The target is a phage family protein from Oscillospiraceae, possibly a single domain of it.

Target sequence: MGLERRIYRFVDSGSDPIGIFISRLEPKMQQKIRTQIKVLTAPQCSFQPPLVKAFRLDRYKGFYELRIRLRQMVRIIFYINTEGDIVLLHGFVKRHERATEQALETARARKLALASGTAGITKLDFISGGDFDAKTL

Starting nanobody, numbered sequentially rather than by an antibody scheme: QVQLVESGGGLVQPGGSLRLSCAASGSRISILLAGWYRQAPGEQRESVASMVFGDETAYADSVKGRFTISRDNAKNTVALQMNSLKPEDTAVYYCHAFIERRGSIRDYWGQGTQVTVSS

Structure prediction before any mutation:
């Protein structure tokens, strides 16, 4: 049995775009997102359908999409860092195929900002009830 | 003390049907992601069907349209309805699930149930 993967989220200059995005969704969607993110922490979880999509194009190789469906199609783009931990980059509601490419461009820019040191990450902690803490600035 | 127990395997003629069931035991558990895998003698274990509970499913190409994974009305049970069975479906079928209990998530495997499709 391996250790659970750690999960981080992108933050920039005190902004928490993942936390803000999730906080604006309906409570049932927030709970479903929390539950599916917890599954990603299990070391035996493969990043494959139906939970996750991996992107094939070279420009987006190494990016993954967590897929959550309720009344809306919510997507969260992430990558795996060199330590094997999950880094959440961008969340969006998918309304058409162009939304995914736009989201991937945002996620790619955020990953580059992490690599250059102009942005950071913060740990995504799960407390009883599954809080998405937008207060981390 | 979470256990997965498969049932419903057996011998069936080509074209027949079987329904496999996988029951998760344990108090206050939630199945989050579950699937069925199979392994024939001399082969690697392969994914057959998987489901995010209350959400989407995925199937191996070789079983699409013939197999259906579902959440049984029975509590904490995952089923695989297998129709139009072929000899190449002969294998030991395993249930695999990610289960939350007391705030922790772990994966579990069942012991397997034999499915034999033969004339």
């Amino acid at each position: 049995m391996g250790l659970e993967r750690r999960i981080y989220r992108f933050v920039d200059s005190g902004s928490d775009p993942i936390g803000i995005f999730i906080s604006r969704l309906e409570p049932k969607m927030q709970q479903k997102i929390r539950t599916q993110i917890k599954v990603l922490t299990a070391p035996q979880c493969s990043f494959q359908p139906p939970l996750v999509k991996a992107f094939r194009l070279d420009r987006y190789k190494g990016f993954y999409e967590l897929r959550i469906r309720l009344r809306q199609m919510v997507r969260i783009i992430f990558y795996i860092n060199t330590e094997g931990d999950i880094v959440l980059l961008h969340g969006f509601v998918k309304r058409h195929e162009r939304a995914t490419e736009q989201a991937l461009e945002t996620a790619r820019a955020r990953k580059l900002a992490l690599a250059s040191g102009t942005a950071g990450i913060t740990k995504l902690d799960f407390i009883s009830g599954g809080d998405f803490d937008a207060k981390t600035l | 003390q979470v256990q997965l127990v498969e049932s419903g395997g057996g011998l069936v003629q080509p074209g027949g049907s079987l329904r496999l069931s996988c029951a998760a035991s344990g108090s206050r558990i939630s199945i989050l992601l579950a699937g069925w895998y199979r392994q024939a003698p001399g082969e690697q274990r392969e994914s057959v069907a998987s489901m995010v509970f209350g959400d989407e499913t995925a199937y191996a190409d070789s079983v699409k349209g013939r197999f259906t994974i579902s959440r049984d009305n029975a509590k904490n049970t995952v089923a695989l309805q297998m129709n139009s069975l072929k000899p190449e479906d002969t294998a030991v079928y395993y249930c695999h699930a990610f289960i939350e209990r007391r705030g922790s998530i772990r994966d579990y495997w069942g012991q397997g149930t034999q499915v034999t499709v033969s004339s």

All structures here are computer models, and every effect on binding is predicted from them, not measured.

## Mutant 1: L32F/E100Y

Problem: In the starting nanobody, the first parent, CDR1 residue L32 rests against target T35 and V39, and CDR3 residue E100 forms a salt bridge with target K38. Is L32F/E100Y predicted to hold the target more firmly?

Solution: No, far less firmly, so the parent stays. The mutant has no reliable modelled pose from which to read contacts. Added bulk or lost charge could be responsible, but this pair cannot separate them.

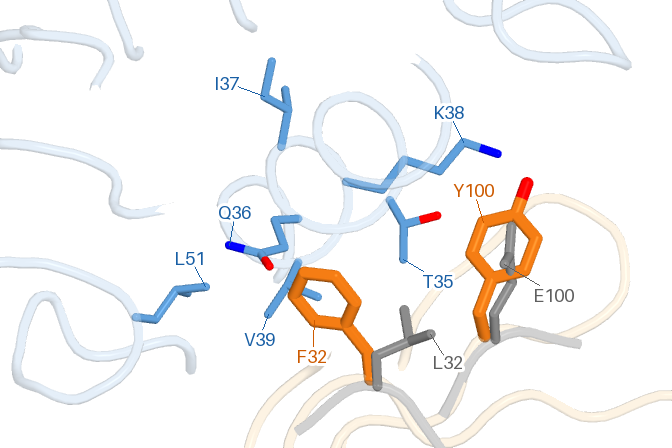
L32F/E100Y laid onto the parent's pose near target T35, K38 and V39, with old side chains gray, new ones orange and target residues blue. Only one of the repeated predictions is pictured each time, with dashes for its possible hydrogen bonds; only those that persist from model to model count as bonds in the text.

## Mutant 2: D55S/T57I

Problem: In CDR2, D55 lies against target K32, pairs with its charge and hydrogen-bonds to the target's R69 backbone. T57 only grazes target P50. How does D55S/T57I affect predicted recognition?

Solution: Recognition improves, and this becomes the parent. S55 keeps the backbone bond without the salt bridge, and I57 still only grazes P50. The binder's backbone bond to K32 moves from G54 to F53, and its E56 gains a salt bridge with target R75. The loop may sit more favorably, though neither mutation can be credited alone.

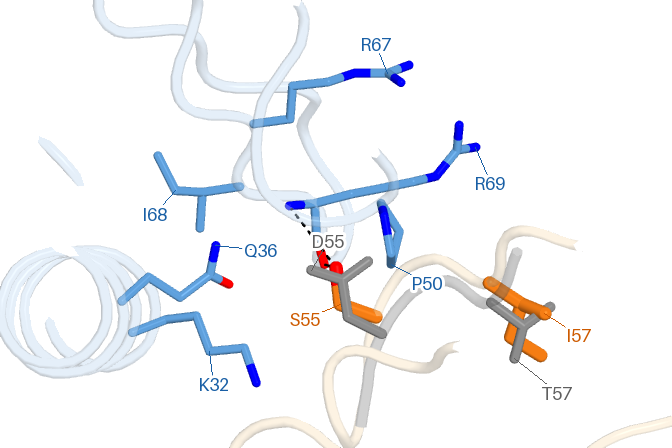
D55S/T57I with target K32, P50, R67 and R69.

## Mutant 3: I105V

Problem: CDR3 residue I105 leans on K38 and V39 of a target helix. Does I105V weaken or strengthen predicted binding?

Solution: It strengthens it, and V105 is carried forward. Valine, one carbon smaller, touches only K38. It may fit more easily beside the helix, but the contacts do not explain the gain.

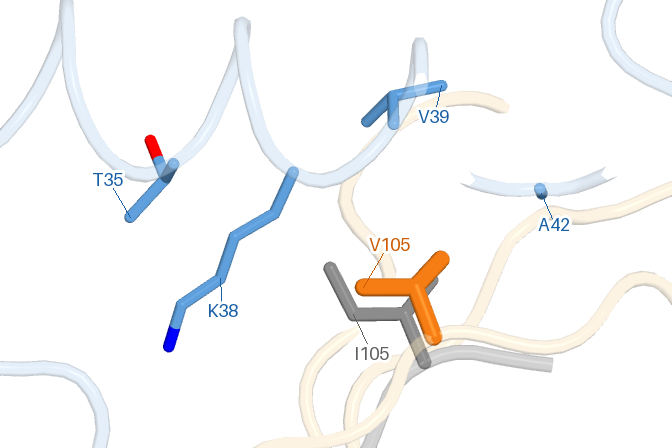
I105V with target T35, K38, V39 and A42.

## Mutant 4: F53N/A58S

Problem: In CDR2, the F53 backbone hydrogen-bonds to target K32, and A58 nestles against target P49 and P50. Is F53N/A58S predicted to bind more tightly or more loosely than the parent?

Solution: More loosely, so both mutations are dropped. S58 still meets the prolines, but N53 makes no lasting contact. Binder S55 trades the R69 backbone for K32, and binder E56 loses its salt bridges to target R67 and R69. Either mutation could be unsettling the loop.

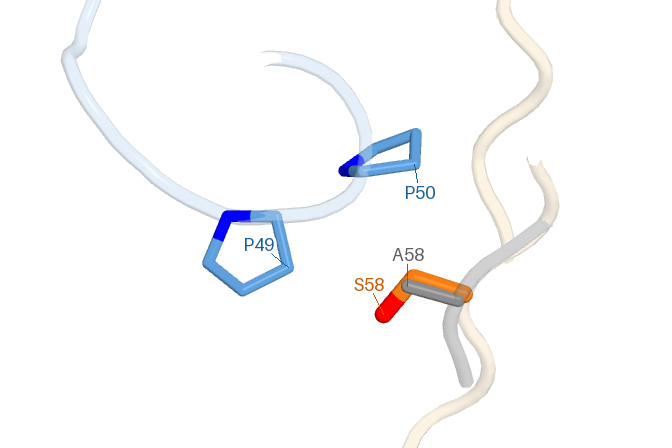
A58S with target P49 and P50.

## Mutant 5: I57T

Problem: CDR2 residue I57 just brushes target P50. Is predicted binding better after I57T restores the starting residue?

Solution: No, it is worse, and I57 stays. Threonine brushes P50 too, but the bond from binder F53 to target K32 disappears, as does the salt bridge from binder E56 to target R67. Isoleucine probably helps indirectly by shaping CDR2, which suggests that it contributes to the gain in mutant 2.

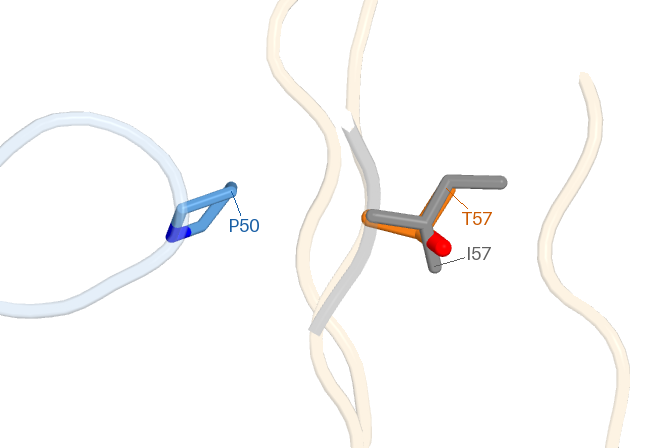
I57T with target P50.

## Mutant 6: S55G

Problem: CDR2 residue S55 hydrogen-bonds to the backbone of target R69. Is S55G likely to reinforce the interaction?

Solution: No, predicted binding is about the same, and the parent is kept. G55 only skims target K32 and R69. Binder E56 loses its R69 salt bridge, while binder L33 gains contact with target P50. The serine's bond seems dispensable, perhaps because glycine suits the turn or the new contact compensates.

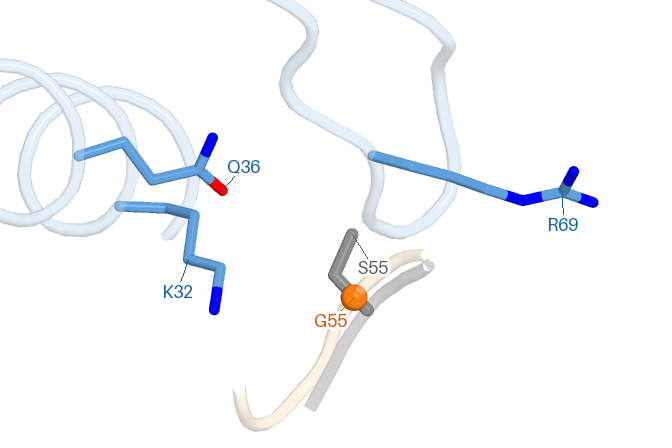
S55G with target K32, Q36 and R69.

## Mutant 7: S55G/D107E

Problem: Binder S55 bonds to the target's R69 backbone, and CDR3 residue D107 rests against target Q44. Is the target predicted to be held more firmly after S55G/D107E?

Solution: No, less firmly, and neither mutation is kept. E107 still meets Q44, and binder E56 again loses its R69 salt bridge. New hydrogen bonds, from the binder's G54 backbone to target K32 and from binder S104 to target E4, do not make up the difference. Since S55G alone is neutral, the longer acid at 107 is the likely cause, at least alongside G55.

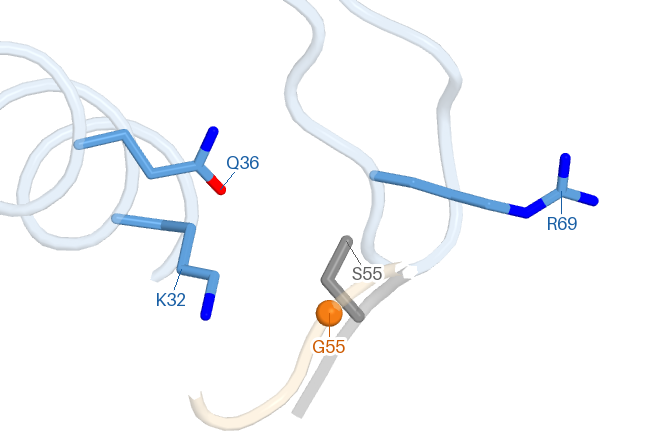
S55G, from the double mutant, with target K32, Q36 and R69.

## Mutant 8: V52W

Problem: CDR2 residue V52 sits among target Q36, P50 and L51. What does V52W do to predicted recognition?

Solution: Recognition suffers greatly, so V52 stays. Tryptophan touches Q36, V39 and L51 but leaves P50. Binder F53 loses its bond to target K32, binder E56 loses target R67, and E56 replaces S55 in bonding to the R69 backbone. The site seems sized for a compact side chain, with the large ring disturbing the surrounding loop.

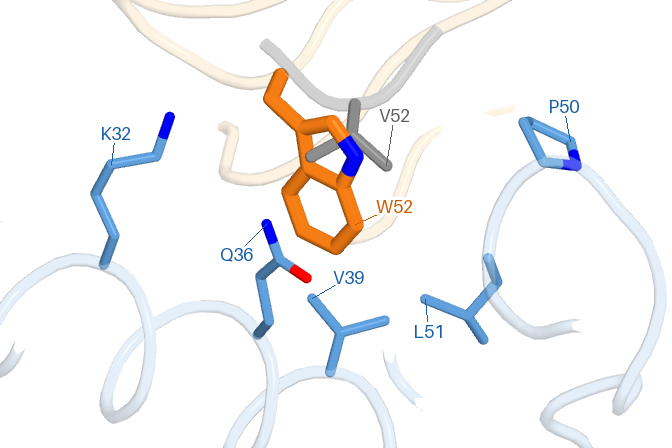
V52W with target Q36, V39, P50 and L51.

## Mutant 9: L32F

Problem: In the current parent, CDR1 residue L32 lies against target V39. Does L32F on its own weaken or strengthen predicted binding?

Solution: It weakens it sharply and is discarded. F32 reaches both T35 and V39, and the binder's G103 backbone bonds to target K38, but binder E56 loses its R69 salt bridge. A rigid ring may fit this helix face less well than leucine, despite touching more of it. This mutation could be enough to explain mutant 1, though that does not clear E100Y.

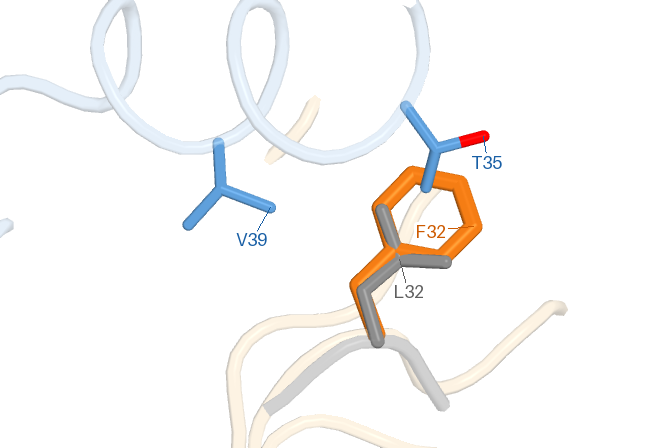
L32F with target T35 and V39.

## Mutant 10: E100W

Problem: CDR3 residue E100 pairs with the positive charge of target K38. Is E100W predicted to be a tighter or a looser binder than the parent?

Solution: Far looser, so E100 stays. Tryptophan lies against target K38 and F132, binder S30 reaches target L137, and the binder's G103 backbone bonds to K38. These additions apparently cannot replace the salt bridge, and the ring's bulk may carry its own cost.

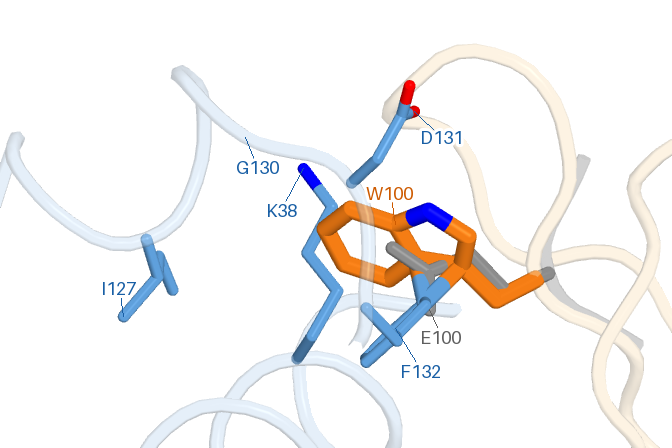
E100W with target K38, I127 and F132.

## Mutant 11: E56D

Problem: CDR2 residue E56 forms salt bridges with R67 and R69 on a target strand and also lies along R69. Is predicted binding better after E56D?

Solution: Yes, and this becomes the parent. D56 keeps both its close contact and its salt bridge with R69 but gives up R67. The shorter acid has less freedom to lose on binding, so it may hold R69 at a lower cost.

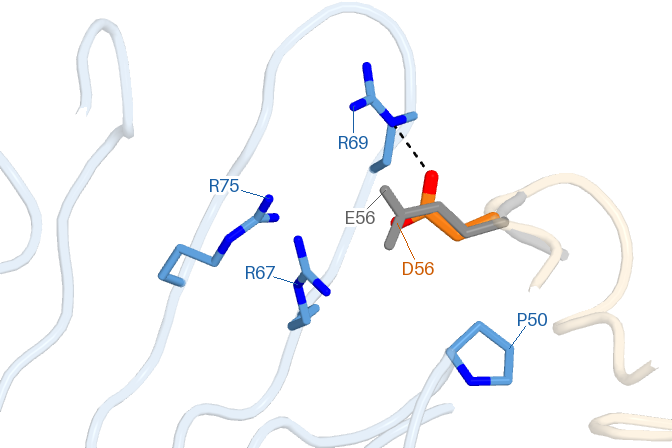
E56D with target R67, R69 and R75.

## Mutant 12: S55W

Problem: CDR2 residue S55 still hydrogen-bonds to the target's R69 backbone. Is S55W likely to reinforce the interaction?

Solution: No, it is predicted to undermine it severely, and S55 stays. W55 settles against target K28, Q31, K32 and L70, and the binder shifts position. Binder Y37, S50 and V52 lose their contacts with target Q48, P50 and Q36, respectively. Since glycine is tolerated here, bulk is a likelier cause than the missing hydroxyl.

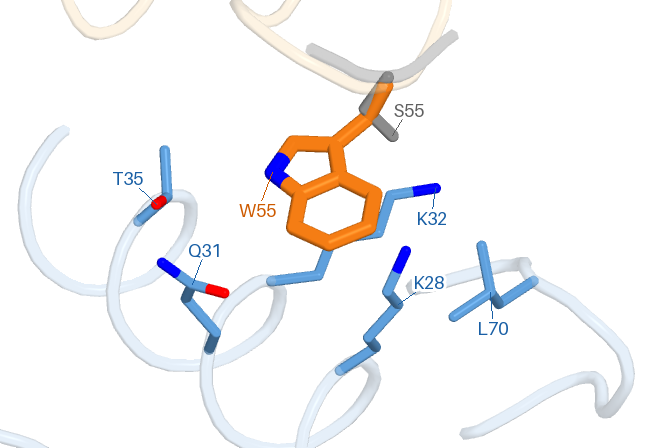
S55W with target K28, Q31, K32 and L70, the parent laid onto the mutant's pose.

## Mutant 13: D56W

Problem: CDR2 residue D56 lies against target R69 and pairs with its charge. Does D56W give a firmer predicted hold on the target?

Solution: No, a much weaker one, so D56 stays. Modelling finds no dependable pose, leaving the new contacts unknown. Tryptophan can stack with arginine, but this arginine-rich patch appears to prefer an acid, ideally a short one.

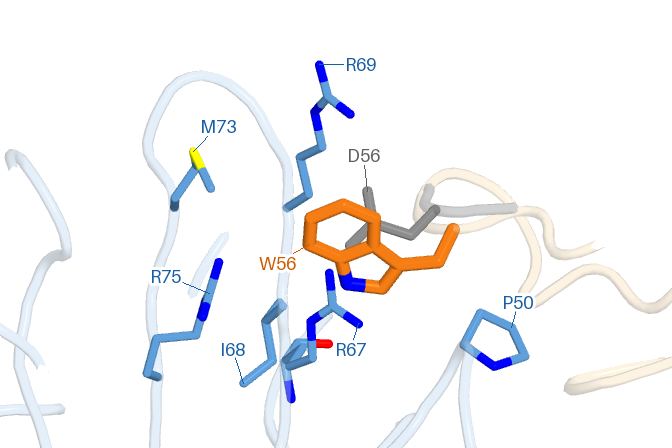
D56W with target R67, R69 and R75.

## Mutant 14: E100R/D107P

Problem: In CDR3, E100 forms a salt bridge with target K38, and D107 rests against target Q44. How does predicted recognition respond to E100R/D107P?

Solution: It suffers, and the parent is kept. R100 only grazes target T35, and P107 has just a light touch on target P43 and Q44, although binder L33 and V105 gain contact with target V39. Arginine puts a like charge near K38, and proline restricts the backbone, so either could contribute.

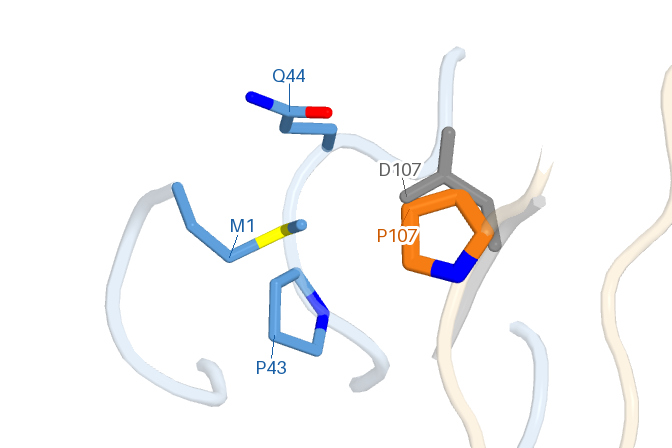
D107P with target P43 and Q44.

## Mutant 15: A58I

Problem: A58, in CDR2, fits against target P49 and P50. Does A58I weaken or strengthen predicted binding?

Solution: It weakens it greatly, so A58 stays. I58 touches only P50, and the binder moves. Its L32 and L33 find new contacts, but its V52 leaves target P50 and L51, and its F53 loses the bond to target K32. The prolines seem to leave room for only a small side chain.

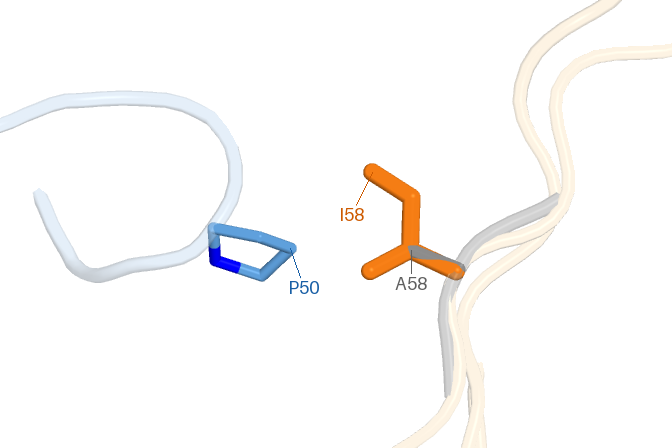
A58I with target P50, the parent laid onto the mutant's pose.

## What the target wants

The best design is mutant 11, which carries D55S/E56D/T57I/I105V. It is predicted to bind far better than the starting nanobody, and its interface is modelled with confidence.

Final sequence: QVQLVESGGGLVQPGGSLRLSCAASGSRISILLAGWYRQAPGEQRESVASMVFGSDIAYADSVKGRFTISRDNAKNTVALQMNSLKPEDTAVYYCHAFIERRGSVRDYWGQGTQVTVSS

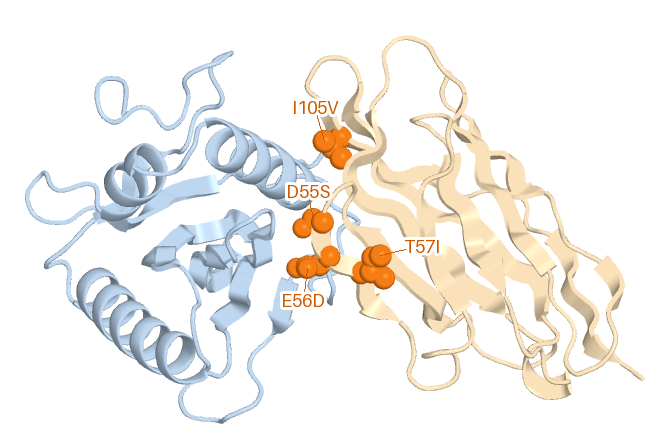
The whole final complex, with the target pale blue, the binder pale orange and side chains that differ from the start as orange spheres.

The predictions favor compact side chains against the target's helix and proline loop: binder L32 at T35 and V39, V52 among Q36, P50 and L51, A58 against P49 and P50, and V105 beside K38. They favor acids opposite the target's positive charges, with binder D56 at R69 and E100 at K38.

Within CDR2, the models prefer a small residue at 55, serine or glycine, and isoleucine over threonine at 57, probably to support the F53 backbone bond to target K32. In CDR3, D107 beside target Q44 is best retained, though its replacements appear only in double mutants. Binder F98 covers target V39, A42, Q44 and C45, binder L33 and S50 meet P50, and framework Y37 bonds to Q48, but none of these binder positions is varied.

The predictions argue most strongly against added bulk: phenylalanine at 32, isoleucine at 58, and tryptophan at 52, 55, 56 or 100. On this target, preserving the fit and the charge pairs is predicted to matter more than reaching additional residues.